Mutating a minibinder against a Pseudomonadota toxin

The starting design is a helical minibinder of 94 residues that rests its first two helices against a toxin from Pseudomonadota. All structures and outcomes here are computed predictions, with no laboratory measurement of affinity behind them.

Target sequence, possibly one domain of the toxin: MSGFSVSKAAYADIRGIASNTQKTWGIERRRRYLDGLNEKFEVLARMPEMSHERQDFVPPVRISHYEKHLIIYAHHGDGGILIIRVLHQNMDVTSQLSS

Starting design: MNKMIEIAKQEAEYLKEPEELLSFIKGFIKYFRKTGKEEELKEAEKAYEEFKKAIKDKKDKEKFIKELEEKAKENEGSLLSALYEALKKYLESQ

Residues belong to the binder unless marked as the target's. On helix 1, K3 forms a salt bridge with target E39, while M4, I7 and A8 cover a patch around target V43, M47 and M50. E11 pairs with target K40 and hydrogen-bonds to target S51 and S64, and Y14 lies against target H65. From helix 2, F24 meets target M50, F28 and Y31 meet target M47, and K30 reaches target E49. Each design is made from and compared with the parent sequence, the best so far.

1. How does A8Q/E11K/F28S compare with the starting design? Prediction: It ranks far lower, and no reliable bound pose emerges. In the parent, A8 and F28 touch target M50 and M47, and E11 pairs with target K40. Polar side chains beside the methionines and a lysine facing a lysine could each be harmful, but their effects cannot be separated.

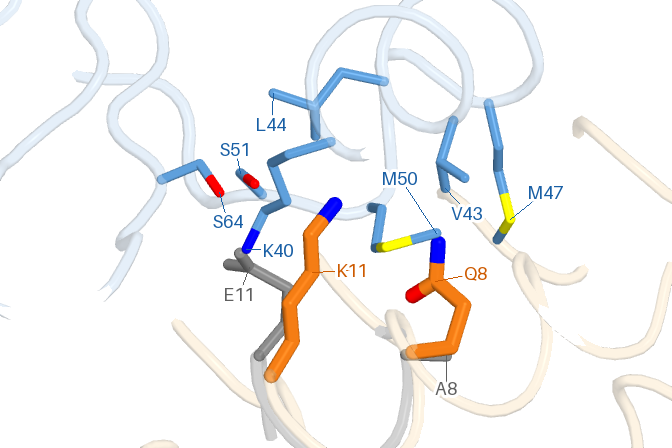
E11K and A8Q, laid onto the earlier design's pose near target K40, M47, M50 and S64, with old side chains gray, new ones orange and target residues blue. These views use one predicted model apiece and draw its polar contacts as dashes; a bond that most other predictions lack is treated as absent in the text.

2. What does F24W do on helix 2? Prediction: The ranking is about the same. Tryptophan keeps the phenylalanine's contact with target M50 and adds a hydrogen bond to that residue's backbone. The site appears to accept either aromatic ring, with no net benefit from the new bond, so F24 stays.

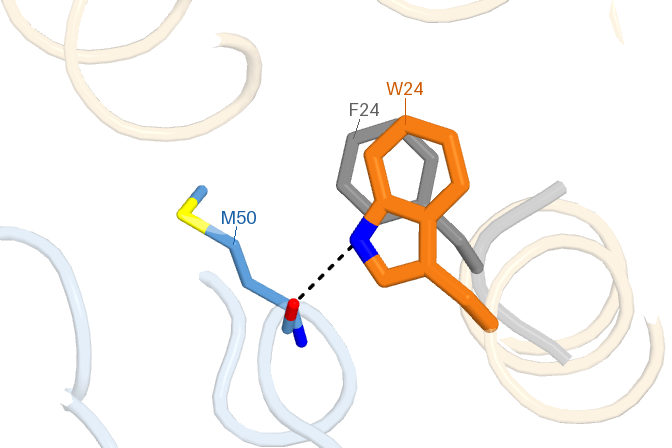
F24W beside target M50.

3. Does the loop mutation K16R matter? Prediction: Predicted affinity holds steady. Both side chains are positive and neither keeps a lasting contact with the target. The parent sequence stands.

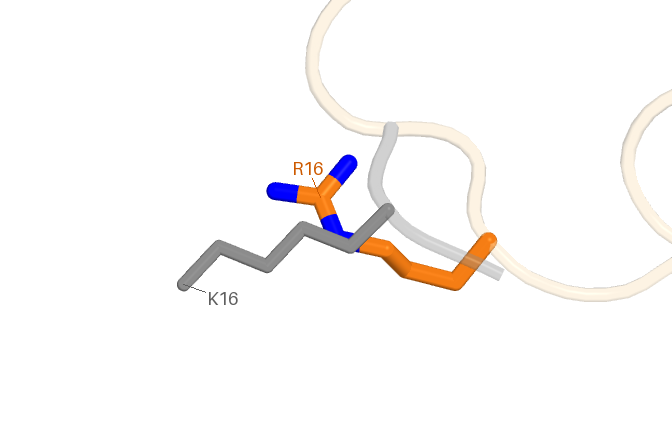
K16R, with no target residue close enough to draw.

4. What follows from E85F on helix 5? Prediction: Predicted affinity rises, and this becomes the parent sequence. Neither glutamate nor phenylalanine steadily touches the target. Elsewhere, S23 gains a hydrogen bond to the backbone of target E49 and a contact with target H52, while E11 loses its packing against target S64. The effect may be indirect, since contacts at position 85 do not explain it.

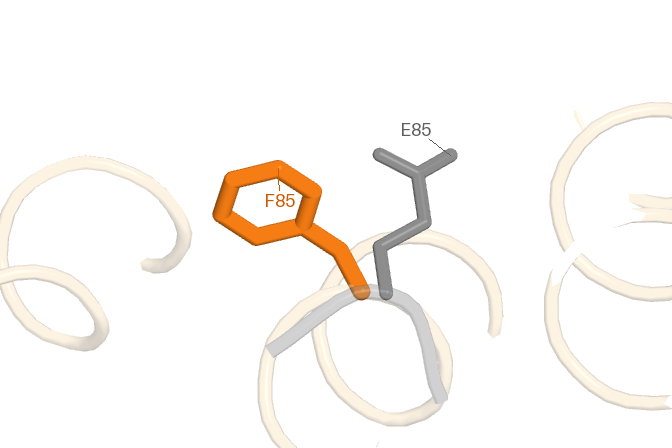
E85F, with no target residue nearby.

5. How does M4N/Y14L/F28T fare? Prediction: Predicted affinity falls steeply, and the binder cannot be placed with confidence. M4 had covered target V43, R46 and M47, Y14 had met target H65, and F28 had met target M47. Shorter, polar residues at 4 and 28 probably suit the hydrophobic patch poorly, though no mutation is tested alone.

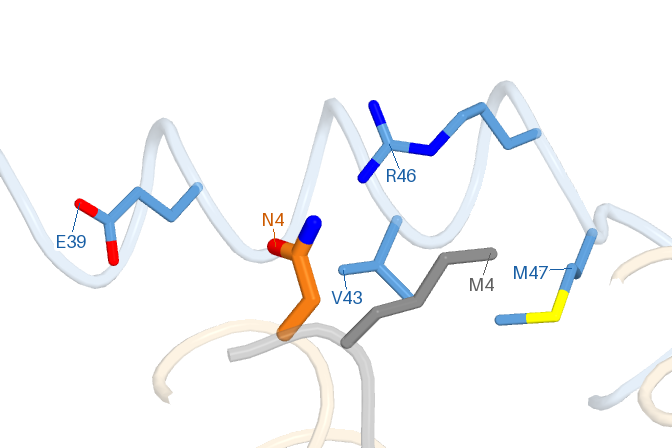
M4N near target E39, V43, R46 and M47.

6. Where does K3R/E20N/S23Q rank? Prediction: Lower than the parent sequence. R3 preserves the salt bridge to target E39, and N20 hydrogen-bonds to target H52 where E20 had leaned on it. Q23 only grazes the target, giving up serine's bond to the target E49 backbone and its packing against target H52. The longer glutamine may fit this loop less well, and new packing by A8 and E11 evidently does not make up for the combined change.

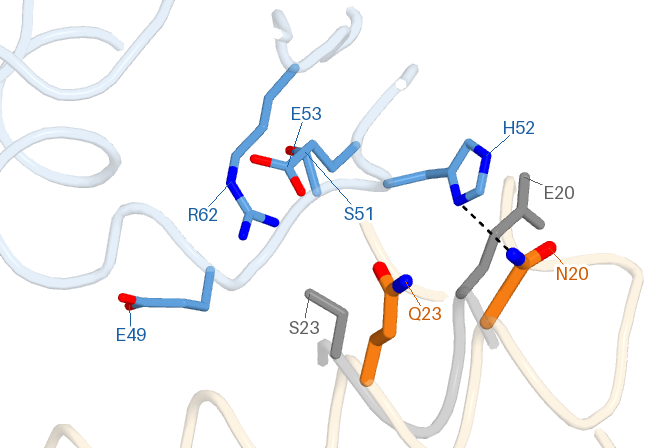
S23Q and E20N near target E49, S51 and H52.

7. What is the effect of M4L/E67Q/K88E? Prediction: This design ranks lower. Positions 67 and 88 have no steady target contact before or after. L4 keeps target M47 but loses target V43 and R46, suggesting that branched leucine lacks methionine's reach, although the other mutations could contribute. Polar links from S23 and K30 to target E49, and from K34 to the target R46 backbone, also disappear.

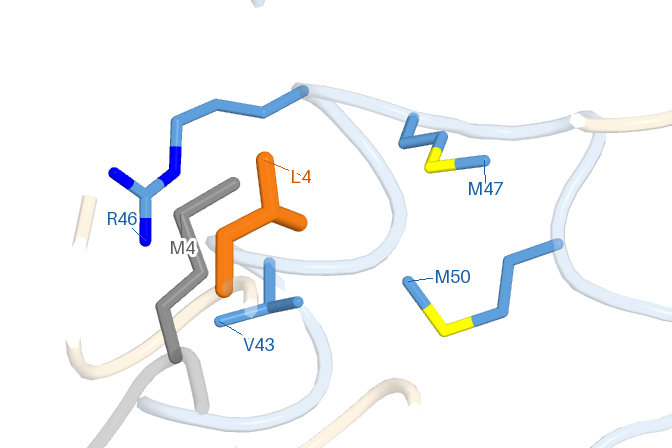
M4L near target V43, R46, M47 and M50.

8. What happens with Y14H on helix 1? Prediction: There is no appreciable change in rank. Histidine lies against target H65 as tyrosine does, so the smaller ring seems sufficient. The parent keeps Y14.

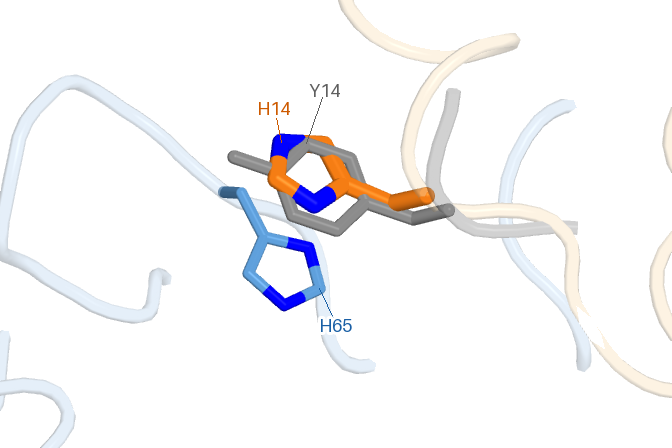
Y14H beside target H65.

9. How does K3R/M4Y/F28Y compare? Prediction: It ranks far lower, with no dependable model of the complex. R3 kept the salt bridge to target E39 in design 6, so suspicion falls on the tyrosines. Both replace residues that touch target M47, where their added bulk or hydroxyl groups may be hard to bury. Neither can be singled out.

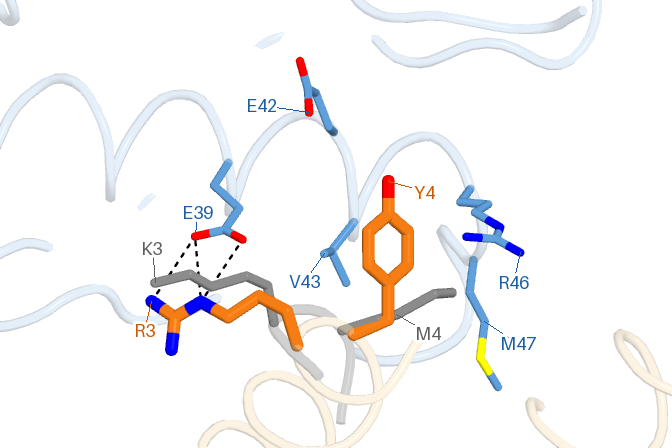
M4Y and K3R near target E39, V43, R46 and M47.

10. Does N2E/E43R/Y84F shift the ranking? Prediction: It stays about level, and the parent is retained. These positions, on helices 1, 3 and 5, have no persistent target contact in either form, which may be why even a charge reversal is tolerated.

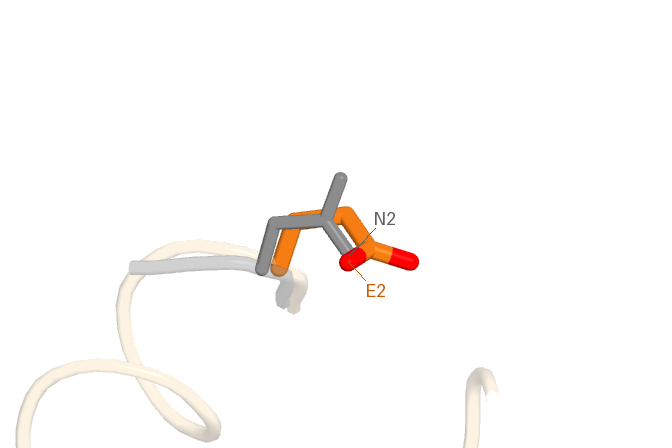
N2E, with no target residue within drawing range.

11. What does A8L do on helix 1? Prediction: The design ranks higher, making A8L/E85F the parent sequence. Alanine only brushes target M50, whereas leucine nestles against target V43, M47 and M50, apparently filling spare hydrophobic space. E11 also regains its packing against target S64 and adds a hydrogen bond to the target H65 backbone.

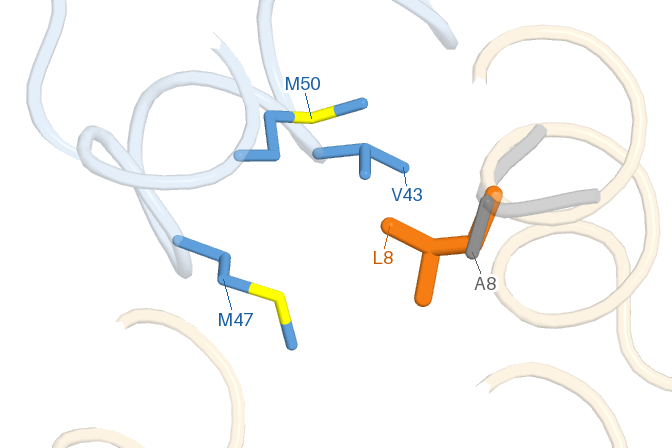
A8L with target V43, M47 and M50.

12. What comes of E11Y? Prediction: Predicted affinity falls sharply, leaving no trustworthy pose. In the parent, E11 forms a salt bridge with target K40 and hydrogen bonds with target S51, S64 and H65. A bulky, neutral tyrosine presumably cannot stand in for the carboxylate at the centre of this network.

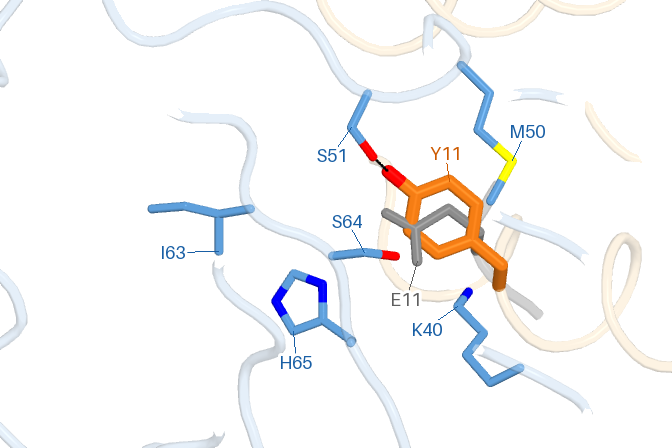
E11Y among target K40, M50, S51, S64 and H65.

13. How does Y14H/E20D/F28H fare? Prediction: Predicted affinity rises, and all three mutations join the parent sequence. H14 and H28 preserve the contacts with target H65 and M47, while the shorter D20 only skims target H52, which E20 had rested against. F24 gains a backbone-to-backbone hydrogen bond with target M50, and E11 loses its bond to target S51. Helix 2 may settle more favorably, but no single mutation earns the credit, and Y14H alone was neutral in an earlier parent.

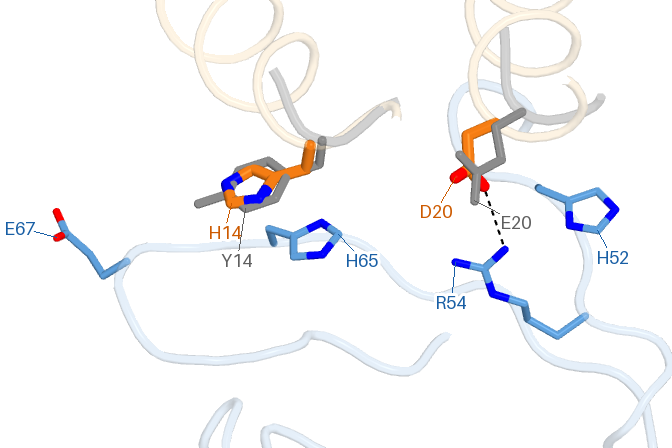
E20D and Y14H near target H52, R54, H65 and E67.

14. What is the effect of Y48R on helix 3? Prediction: The rank hardly moves, so Y48 remains. Neither residue holds a target contact. K26 picks up target E49, while the hydrogen bond from F24 to target M50 and one from E11 to target H65 lapse, with no evident net cost.

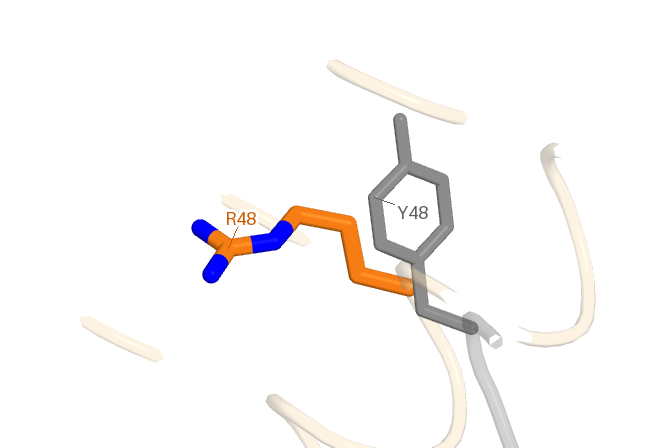
Y48R, with no target residue near enough to show.

15. Where does Q10K on helix 1 rank? Prediction: It ranks lower than the parent. Glutamine has no steady target contact, and lysine makes only a glancing one with target E67. Neighboring E11 loses its packing against target S64 and its bond to the target H65 backbone. That disturbance may outweigh any attraction between the opposite charges.

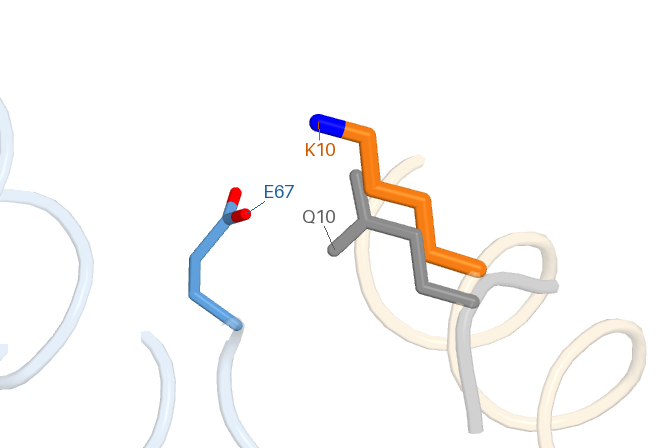
Q10K near target E67.

16. What happens with G27I on helix 2? Prediction: There is a large fall in predicted affinity. Glycine lightly touches target M47, E49 and M50, and isoleucine presses against them all. M4 and D20 also gain contacts, but E11 loses its hydrogen bonds to target H65 and its packing against target S64. The added side chain plausibly acts as a wedge, shifting the binder at the expense of the E11 network.

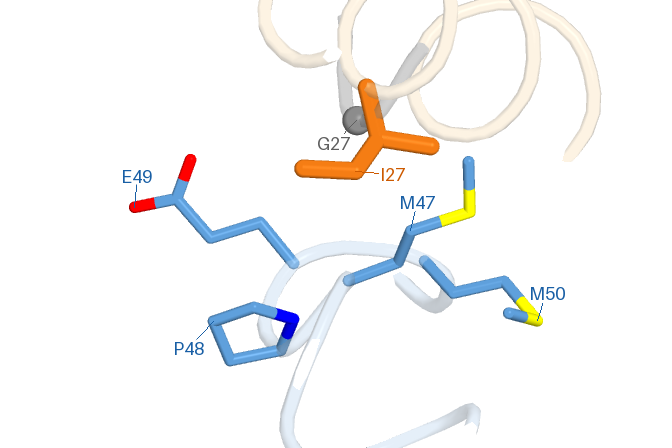
G27I beside target M47, P48, E49 and M50.

17. Does D60I on helix 4 make a difference? Prediction: Predicted affinity is essentially unchanged, and D60 stays. Neither side chain steadily engages the target. E11 loses a hydrogen bond to target H65 but keeps the one to its backbone.

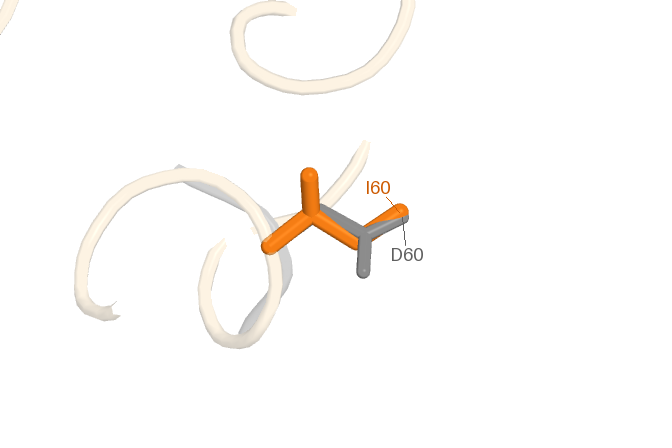
D60I, with no target residue in range.

18. How does E11I compare? Prediction: It ranks far lower, with no credible bound arrangement. Isoleucine might suit target M50, but it cannot reproduce the salt bridge to target K40 or the hydrogen bonds to target S64 and H65. As with lysine and tyrosine here, losing the carboxylate is a likely cause.

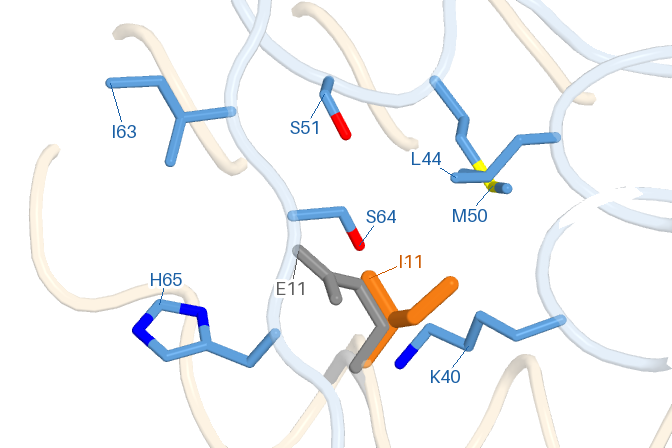
E11I among target K40, M50, S64 and H65.

19. What does G27F do? Prediction: Predicted affinity falls far below the parent's, and the binder's placement becomes uncertain. Glycine sits close to target M47, E49 and M50, where a phenyl ring probably has no room. This agrees with the isoleucine result.

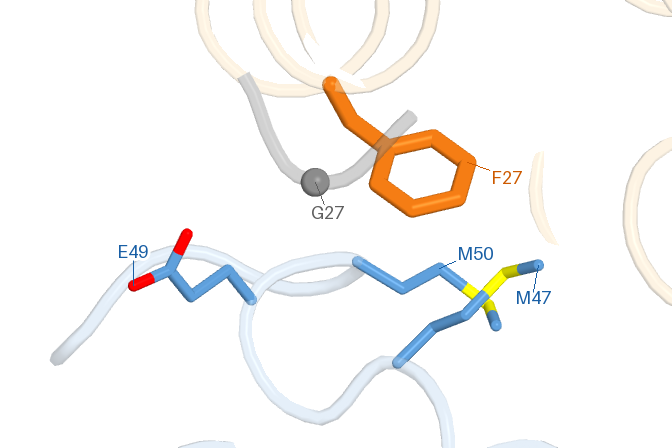
G27F beside target M47, E49 and M50.

The best overall is design 13, which carries A8L/Y14H/E20D/F28H/E85F. It ranks far higher than the starting design, and its interface is predicted with confidence.

Final sequence: MNKMIEILKQEAEHLKEPEDLLSFIKGHIKYFRKTGKEEELKEAEKAYEEFKKAIKDKKDKEKFIKELEEKAKENEGSLLSALYFALKKYLESQ

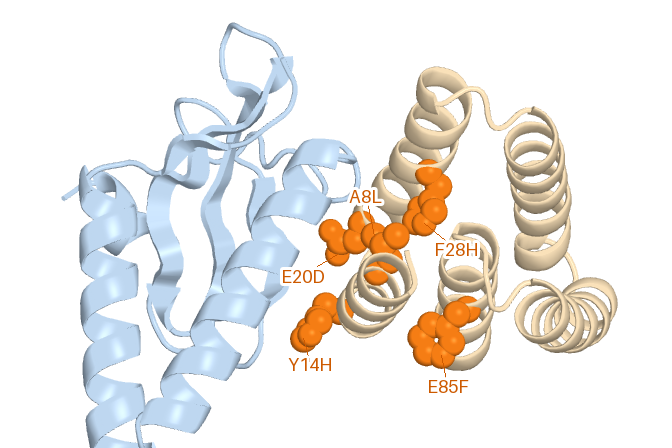
The whole final complex, with the target pale blue, the binder pale orange and side chains that differ from the start as orange spheres.

The predictions favor a binder that covers target V43, M47 and M50 with hydrophobic side chains and anchors a glutamate at position 11 among target K40, S64 and H65. Around the hydrophobic patch, they favor leucine over alanine at 8 and accept phenylalanine or tryptophan at 24. Methionine at 4 and phenylalanine or histidine at 28 also appear suitable, although that evidence comes from combined mutations. Tyrosine or histidine serves at 14, and glycine is preferred at 27, where helix 2 passes close to the target. At the edges, the best design keeps K3 and K30 opposite target E39 and E49, and a small serine at 23 beside target H52.

The changes to avoid are replacing E11, adding bulk at 27 and placing lysine at 10. Less certainly, the predictions disfavor asparagine, leucine or tyrosine at 4, and serine, threonine or tyrosine at 28. Mutations away from the interface mostly leave predicted affinity alone, with E85F a favorable exception, and new contacts seem worthwhile only when E11 stays seated against target S64 and H65.